A binder at this site has to satisfy two kinds of chemistry at once: the backbone of a β-strand, which needs hydrogen-bond partners, and an adjoining hydrophobic surface bordered by charged side chains. The target is a putative universal stress protein from Paenibacillaceae, or possibly one domain of it.

Target sequence: MFDKMVIALDGSQLSPKVQEAAILFARENKSSLTFVHVVKELPAYVTSQLVFMVHDVQTEYLEEAKKYGQELLDQACKAAEKEGVQCEAILLQGDPANELLALVKEKNADLIMMGSRGLGDFKELMLGSVSHRITQLAPCPVFIIK

Starting minibinder, 77 residues: MSDKIKIIEVDLPGADEPITIVFNIKEDGSNPVLILDWTEKIVGPILKVAEWMVEEAKKGNYEDIDERAQKFAASLN

Predicted complex (target, then binder):
């Protein structure tokens, strides 16, 4: 069980904890890991307000975000390989929840692992918008790391 | 939306305090959601509890899942 795992890394302060938990879990279970980062697109209303801006500014924003995301994934995969865990890394662009759900289905993943983002220490579950949508819609078990 | 989220506390070998697990009962009774406190000490035990809960969800066995999960976790000691 849990042979193929998708690990969502959003670049937040929780990403190192999610990465470490995923590697430890996969080492214990001999799972394969797919690390994923989703570069968010600009909101449609922001894009329409920027119609008179220099095109290169938008391109540079996306290139820097992609560069950061690729570095995050490269470090995660190197850490997994150092522990003898099989991994791949995938950089996506779009709506994080939609892209993650599509990837889980495409990979036929047994598990998706992600951070809680904004979760408090209280009994009540307080999830970020992405993790809340994944919790509701994922076609596999969801592990949320605190 | 109805409350489909259940908060479960289990005692595990190697843990100083109960571990909180969040169990989401989906509309079709499949693919439970777990929120896990992770430490290196409990990776093995928590994996076993998670696997047990997924198997129970696949069978549709949600009744008294709190008590049954605690009993299963205790059996790992």
């Amino acid at each position: 069980m849990f042979d193929k795992m998708v690990i969502a890394l959003d670049g937040s302060q929780l990403s190192p904890k999610v990465q470490e938990a995923a590697i430890l879990f996969a080492r214990e279970n001999k799972s394969s890991l797919t690390f994923v980062h989703v570069v968010k697109e600009l909101p449609a209303y922001v894009t329409s307000q920027l119609v008179f801006m220099v095109h290169d500014v938008q391109t540079e924003y996306l290139e820097e975000a992609k560069k950061y995301g690729q570095e995050l994934l490269d470090q995660a995969c190197k850490a997994a390989e150092k522990e003898g865990v099989q991994c791949e890394a995938i950089l996506l662009q779009g709506d994080p929840a939609n892209e993650l759900l599509a990837l889980v289905k495409e990979k036929n993943a047994d598990l998706i692992m992600m951070g809680s983002r904004g979760l408090g220490d209280f009994k009540e579950l307080m999830l970020g918008s992405v993790s809340h949508r994944i919790t509701q819609l994922a076609p596999c078990p969801v592990f949320i790391i605190k | 939306m109805s409350d489909k989220i259940k908060i479960i506390e289990v005692d595990l070998p190697g843990a100083d305090e109960p571990i909180t697990i969040v169990f989401n009962i989906k509309e079709d009774g499949s693919n439970p959601v777990l929120i896990l406190d992770w430490t290196e000490k409990i990776v093995g035990p928590i994996l076993k509890v998670a696997e047990w809960m997924v198997e129970e969800a696949k069978k549709g066995n949600y009744e008294d899942i709190d008590e049954r999960a605690q009993k299963f976790a205790a059996s790992l000691n």

Every structure and effect described here comes from a computed assessment of the interface, not from measurement.

In the starting design, our first baseline, the binder's third strand pairs with target V142 and I144. The following loop covers target A21, L24 and F25, and the binder's first helix reaches across to target M1, F2 and F143.

## Step 1: V33K/E51S

With V33K/E51S, predicted binding is reduced. Binder V33, on the pairing strand, lies against target T135 and V142, while E51 on the helix meets target M1 and F2. The variant cannot be placed reliably. A lysine may be too long and charged for the strand junction, but the serine could also contribute.

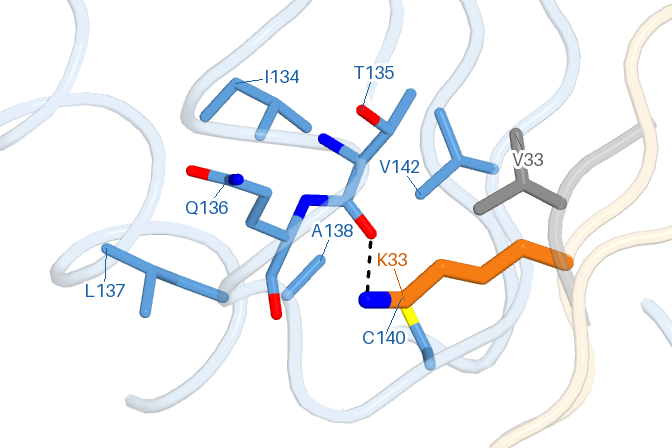
V33K near target T135 and V142, with the old side chain gray, the new one orange and target residues blue. Each close-up shows one of several predicted models, with close polar atoms joined by dashes; only those that persist from model to model count as bonds in the text.

## Step 2: A50E

A50E is expected to make a far weaker binder. The alanine's methyl group points from the helix toward target F2 and F143, and with glutamate no dependable complex emerges. The likely reason is that a larger, charged group finds neither room nor water against those rings.

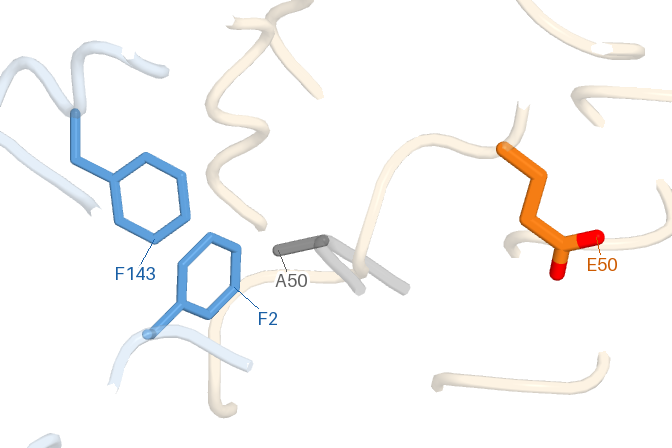
A50E laid onto the earlier design's pose, beside target F2 and F143.

## Step 3: K58Y

K58Y leaves predicted binding essentially unchanged. The lysine, farther along the helix, has no persistent partner, whereas tyrosine reaches target P141. Aromatic rings often sit well on proline, but this contact brings no evident benefit, and the starting design remains the baseline.

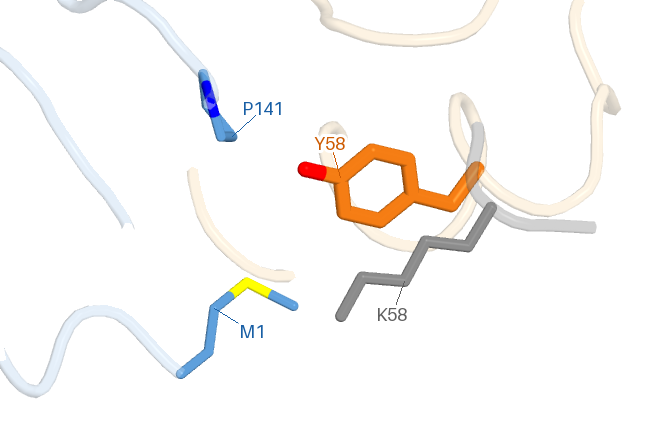
K58Y with target M1 and P141.

## Step 4: N31Q/K41R

N31Q/K41R scores above the baseline and takes its place. In the loop before the pairing strand, binder N31 hydrogen-bonds to the backbone of target P139 and touches C140 and P141. The longer glutamine gives up that bond and lies along P139, C140 and P141. Neither lysine nor arginine at binder loop position 41 holds a lasting contact.

Elsewhere, binder W38 gains a hydrogen bond to target E20 and backbone pairing with K146, and binder I46 meets target F143. The whole interface may seat better, though the credit cannot be divided between the replacements.

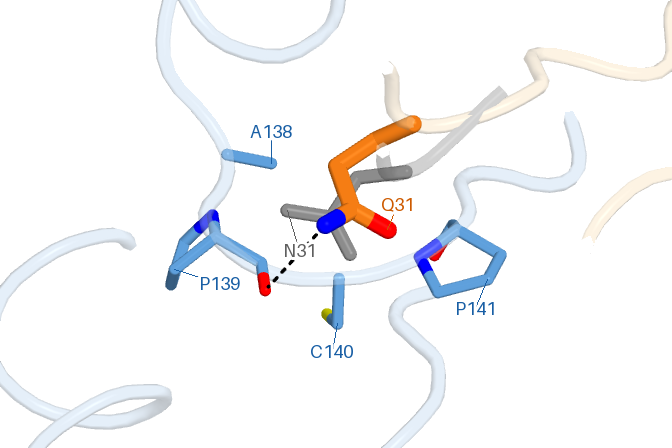
N31Q beside target A138, P139, C140 and P141.

## Step 5: I35V

I35V scores about level with the baseline and is not kept. On the pairing strand, isoleucine touches target I144 and K146, while valine, one carbon smaller, retains only I144. Binder W38 also loses its pairing with target K146, and binder I46 its contact with target F143, so these interactions seem dispensable here.

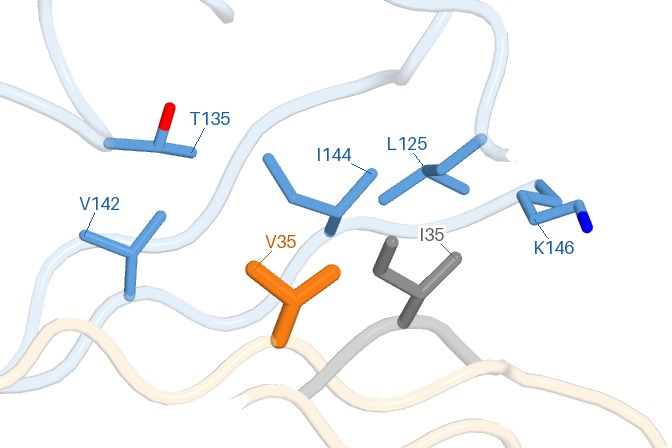
I35V among target L125, V142, I144 and K146.

## Step 6: L34R/E51L

L34R/E51L is predicted to diminish binding sharply. Binder L34 pairs its backbone with target V142 and I144 and rests its side chain on F143, while binder E51 meets target M1 and F2. The variant has no trustworthy bound arrangement. Burying arginine in the middle of the paired strand is a plausible cause, although E51L is not tested separately.

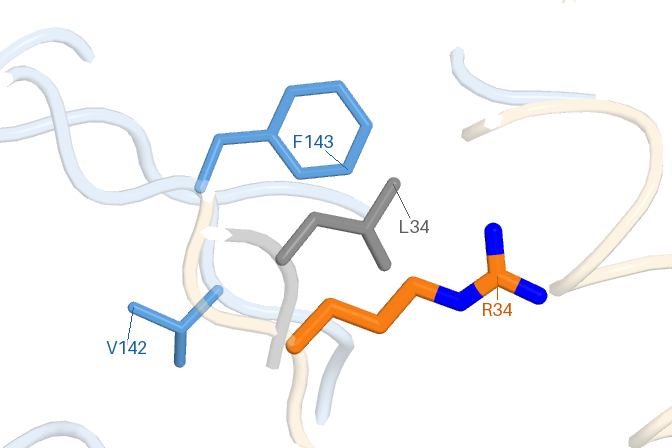
L34R next to target V142 and F143.

## Step 7: Q31L/E51D

The pair Q31L/E51D scores far below the baseline. Leucine retains only target C140 from the loop that glutamine covers, and the shorter aspartate reaches target M1 but no longer F2. Binder W38 also loses its hydrogen bonds to target E20 and K146. Contact thins at both the binder's loop and its helix, so either replacement could be responsible.

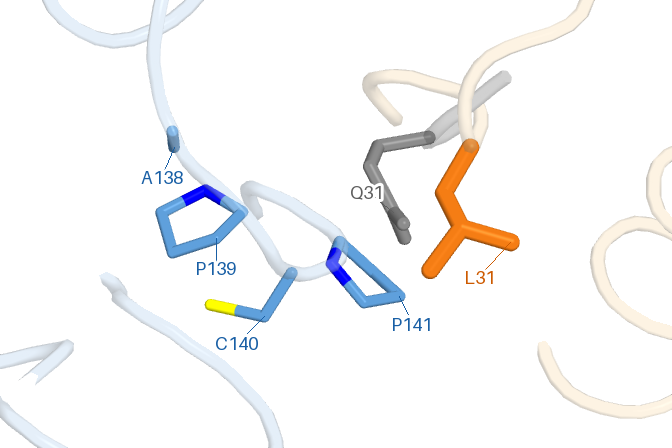
Q31L against the target segment from A138 to P141.

## Step 8: L34H

Predicted binding falls steeply with L34H alone. Where leucine covers target F143 from the paired strand, histidine yields no well-defined complex. Taken with the arginine variant, this suggests that the position needs a nonpolar side chain, since an imidazole has nitrogens to satisfy and a phenyl ring offers them little.

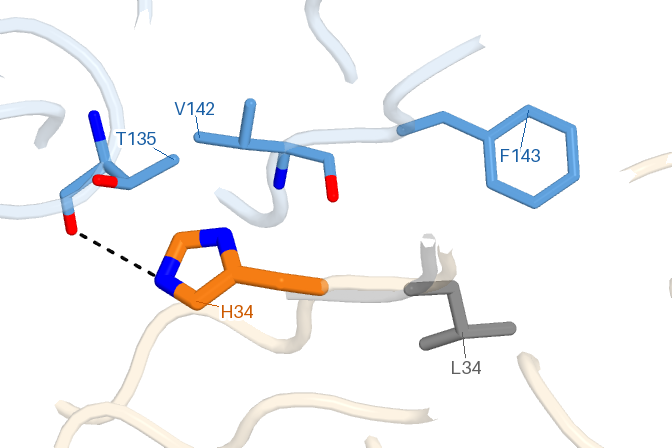
L34H with target T135, V142 and F143.

## Step 9: Q31A

The Q31A variant is expected to be a weaker binder. Alanine still touches target C140 and P141 but loses P139, and the contacts that binder W38 and I46 gain in step 4 disappear. This isolates a contribution from the glutamine side chain, perhaps through its reach along the target loop.

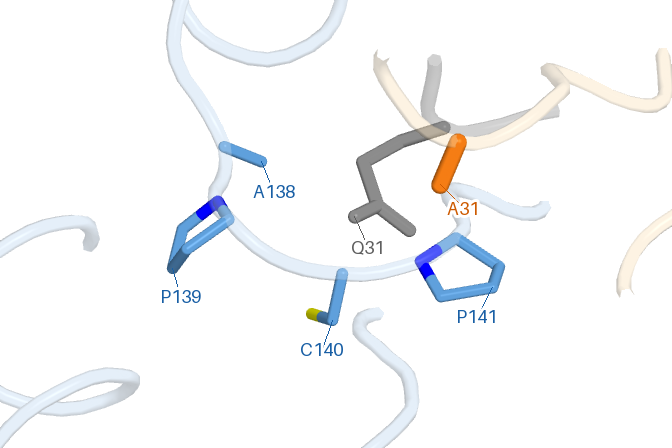
Q31A facing target P139, C140 and P141.

## Step 10: E40K/V43G

E40K/V43G reduces predicted binding. Both positions sit in the loop leading to the helix. Binder V43 fits against target L24, F25 and E28, whereas glycine only grazes E28. Binder E40 has no regular partner, and lysine there merely brushes target E20 and L24. Binder L36 and W38 also come off target F25, so lost hydrophobic cover is a reasonable explanation, with the charge reversal an unresolved factor.

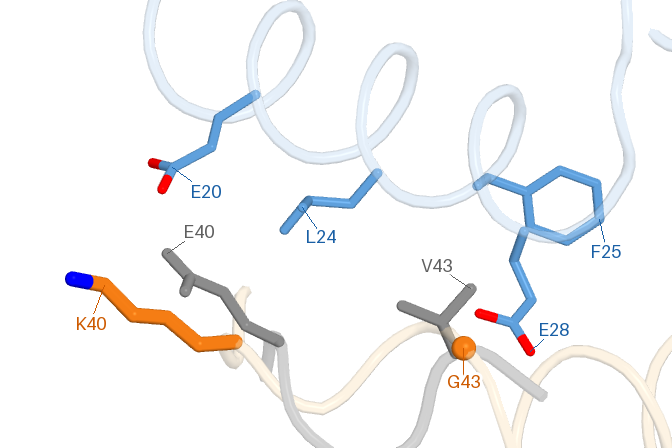
V43G and E40K with target E20, L24, F25 and E28.

## Step 11: L36S/A50P

L36S/A50P is expected to give a much weaker binder. In the baseline, strand residue L36 contacts target F25, F143 and I145 and pairs with the backbone of I144 and K146, while binder A50 faces target F2 and F143. No convincing placement survives. Serine removes nonpolar bulk and proline tends to distort a helix, and either might suffice.

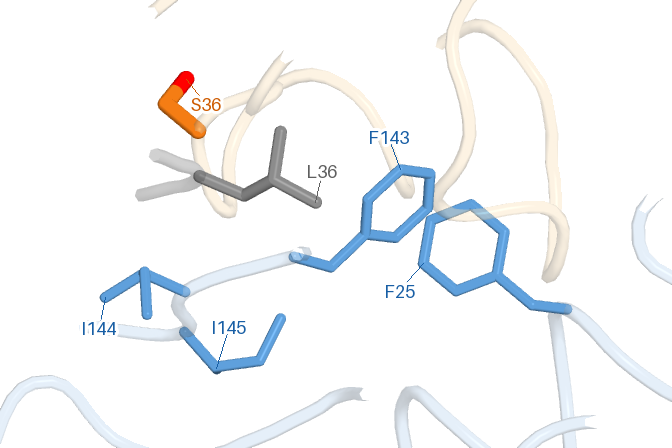
L36S laid onto the earlier design's pose, among target F25, F143, I144 and I145.

## Step 12: P32Y/L47R

With P32Y/L47R, predicted binding is greatly reduced. Tyrosine keeps the proline's contact with target P141 but loses the backbone bond to V142 at the entrance to the pairing strand. On the helix, arginine hydrogen-bonds to target N29 and the backbone of M1 and still meets F25, but gives up leucine's contacts with F2 and E28. The new polar bonds apparently do not repay the lost pairing and packing.

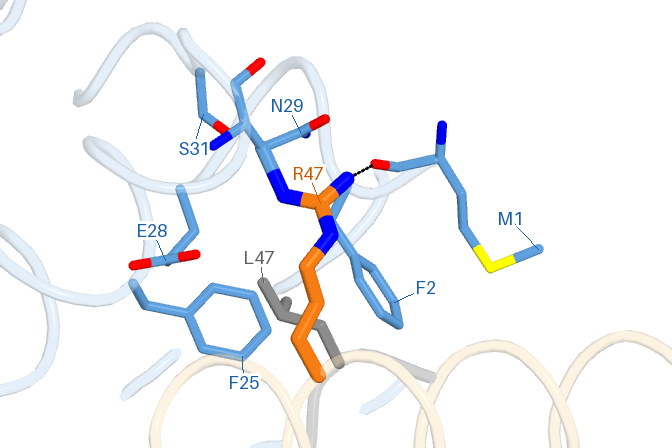
L47R surrounded by target M1, F2, F25, E28 and N29.

## Step 13: V33A

V33A is predicted to boost binding, and it joins the baseline. Alanine keeps the contact with target V142 and releases T135. Farther along the strand, binder D37 gains a salt bridge to target K17, while binder W38 loses its hydrogen bond to target E20. The contacts alone do not explain the gain. A small side chain may let the strands settle together, which would also fit the lysine result in step 1.

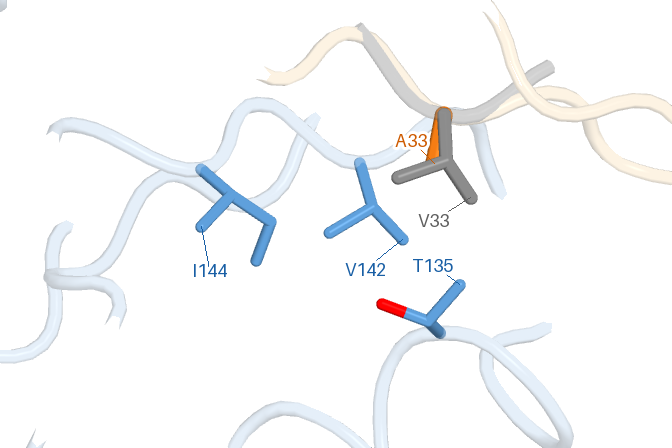
V33A beside target T135, V142 and I144.

## Step 14: I35V/L36I

Predicted binding improves with I35V/L36I, and both replacements are carried forward. Valine preserves the contacts with target I144 and K146. Binder L36 by now touches only target I145 with its side chain, whereas isoleucine also reaches F25 and F143 and keeps the backbone pairing. Binder W38 hydrogen-bonds to target E20 and K146 again, and binder R41 meets E20, although the salt bridge from binder D37 is lost.

Since I35V is neutral on an earlier baseline, L36I is the likelier contributor, but they may cooperate: both new residues are β-branched, a shape that suits strands.

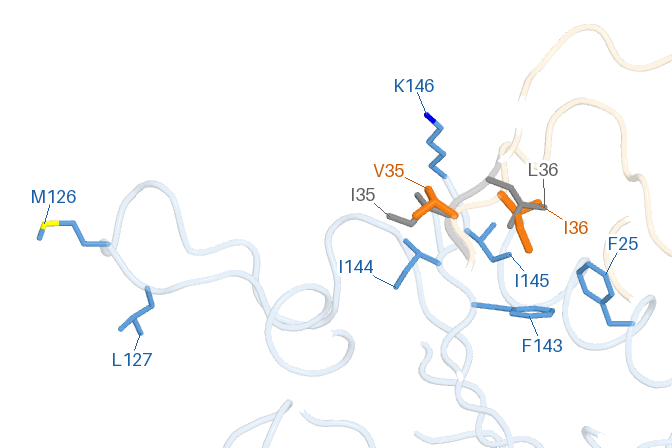
L36I and I35V with target F25 and the strand from F143 to K146.

## Step 15: N24Y/P32N

N24Y/P32N scores far below the new baseline. Binder N24, on the second strand, hydrogen-bonds to the backbone of target T135, while tyrosine leans on T135 and bonds to Q136 instead. Binder N32 keeps the pairing with target V142 and adds its own bond to the T135 backbone. Meanwhile binder I36 loses target F25 and I145, suggesting that accommodating these replacements disturbs the hydrophobic centre.

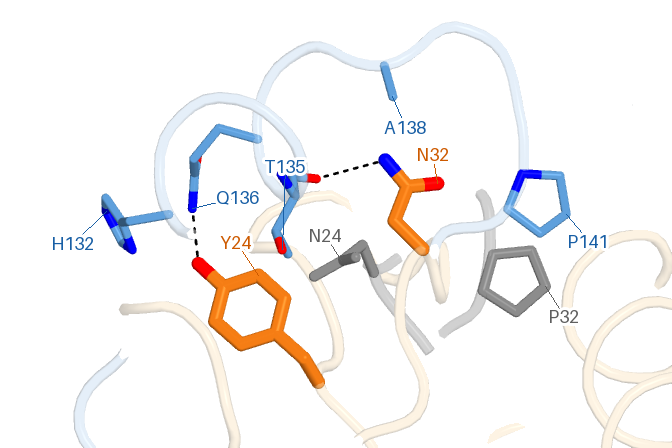
P32N and N24Y near target T135, Q136 and P141.

## Step 16: I5Q

I5Q is predicted to diminish binding. Either side chain on the binder's first strand only skims target Q136, and the variant even adds contacts from binder I46 to target F143 and from binder L47 to target F2. The contacts do not account for the result; isoleucine may help support the binder's own sheet.

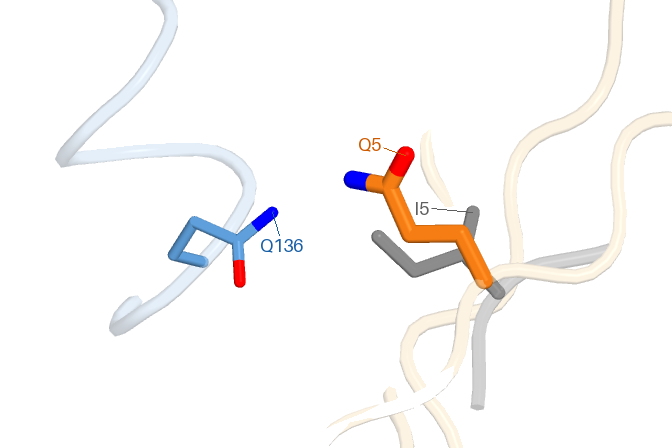
I5Q beside target Q136.

## Step 17: Q31H/I36L

The combination Q31H/I36L is expected to be a weaker binder. Histidine keeps glutamine's contacts with target P139 and C140 and adds a hydrogen bond to the P139 backbone. Leucine retains the strand pairing and target F25 and I145 but loses F143. That loss agrees with a preference for isoleucine, although a cost from histidine cannot be excluded.

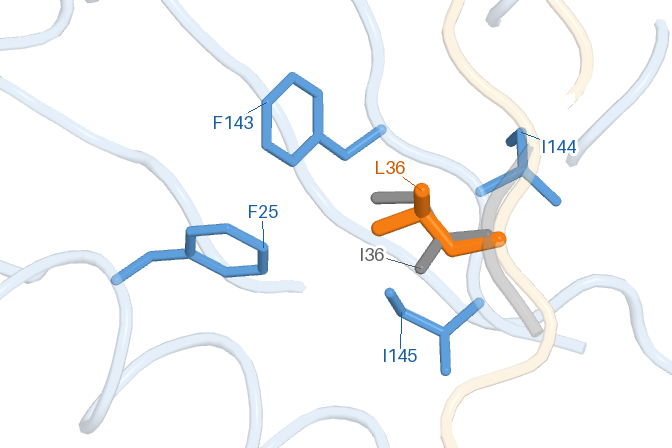
I36L against target F25, F143, I144 and I145.

## Step 18: Q31V/V43K

Q31V/V43K scores below the baseline. Valine holds target C140 but not P139, and lysine leaves target L24 and F25, making only glancing contact with E28. Binder D37 regains its salt bridge to target K17, but binder I36 loses target F25 and binder W38 its bond to target E20. As in step 10, removing V43 accompanies poorer cover of the target helix, though either replacement could carry the penalty.

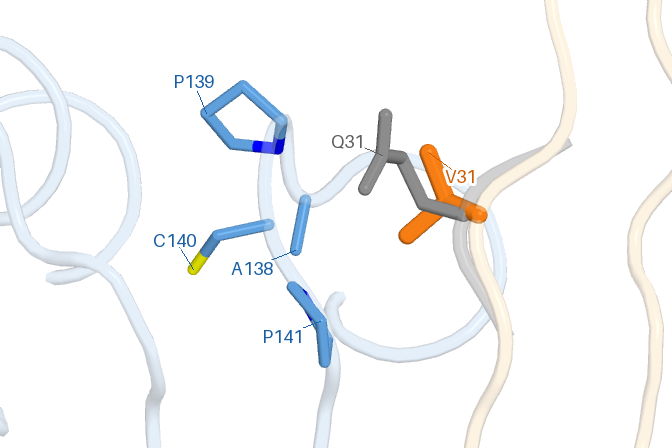
Q31V alongside target A138, P139, C140 and P141.

## Step 19: N24W/L34M

Predicted binding is much reduced by N24W/L34M. Methionine preserves leucine's backbone pairing and its contact with target F143. Tryptophan exchanges the bond to the target T135 backbone for contacts with L127 and H132, and binder T20 and V22 now reach target F122. At the same time, binder I36 loses target F25 and I145. The binder may be shifting toward a neighbouring patch at the expense of the central one, but neither replacement is isolated.

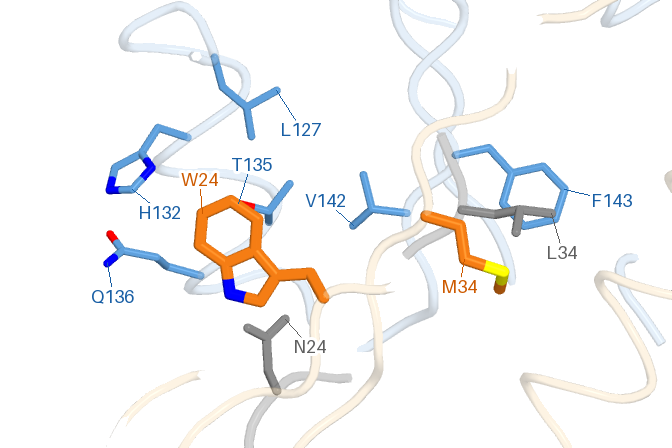
L34M and N24W with target L127, H132, T135, V142 and F143.

## The resulting design

The best design is the baseline from step 14, which carries N31Q/V33A/I35V/L36I/K41R. It has a confidently predicted interface and is expected to be a far stronger binder than the starting design.

Final sequence: MSDKIKIIEVDLPGADEPITIVFNIKEDGSQPALVIDWTERIVGPILKVAEWMVEEAKKGNYEDIDERAQKFAASLN

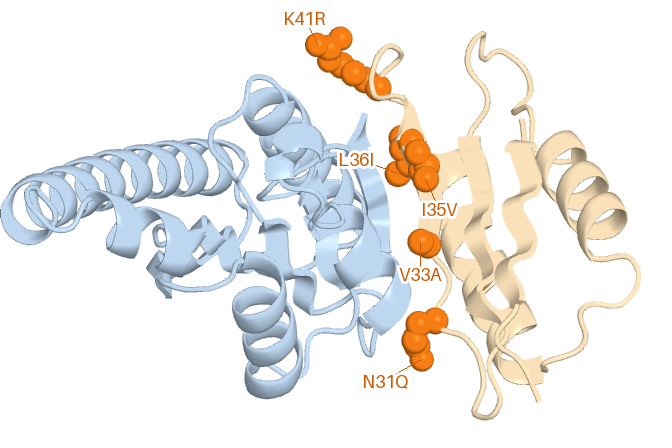
The whole final complex, with the target pale blue, the binder pale orange and side chains that differ from the start shown as orange spheres.

## What this target wants

The predictions favor a binder whose backbone, at positions 32, 34, 36 and 38, pairs with target V142, I144 and K146. Along that stretch they prefer a small alanine at 33, leucine at 34 over target F143, and isoleucine at 36 against target F25, F143 and I145. Binder position 35 accepts valine or isoleucine.

Around the strand, the favored design covers target F25 with binder W38, V43, I46 and L47, and target F2 with binder A50 and V54. Its polar groups sit at the margins: binder Q31 along target P139 and C140, binder N24 bonded to the target T135 backbone, binder E51 against target M1, and binder R41 in a salt bridge with target E20. Of these polar residues, only Q31 is tested on its own.

The predictions argue against charge or polarity facing the target's phenylalanines, most clearly at binder positions 34 and 50, and against glutamine in place of binder I5. Paired replacements add more tentative warnings against stripping nonpolar side chains from binder positions 36, 43 and 47, putting proline in the helix, or placing a large aromatic at 24. Extra hydrogen bonds at the rim do not rescue predicted binding in variants that loosen the hydrophobic centre.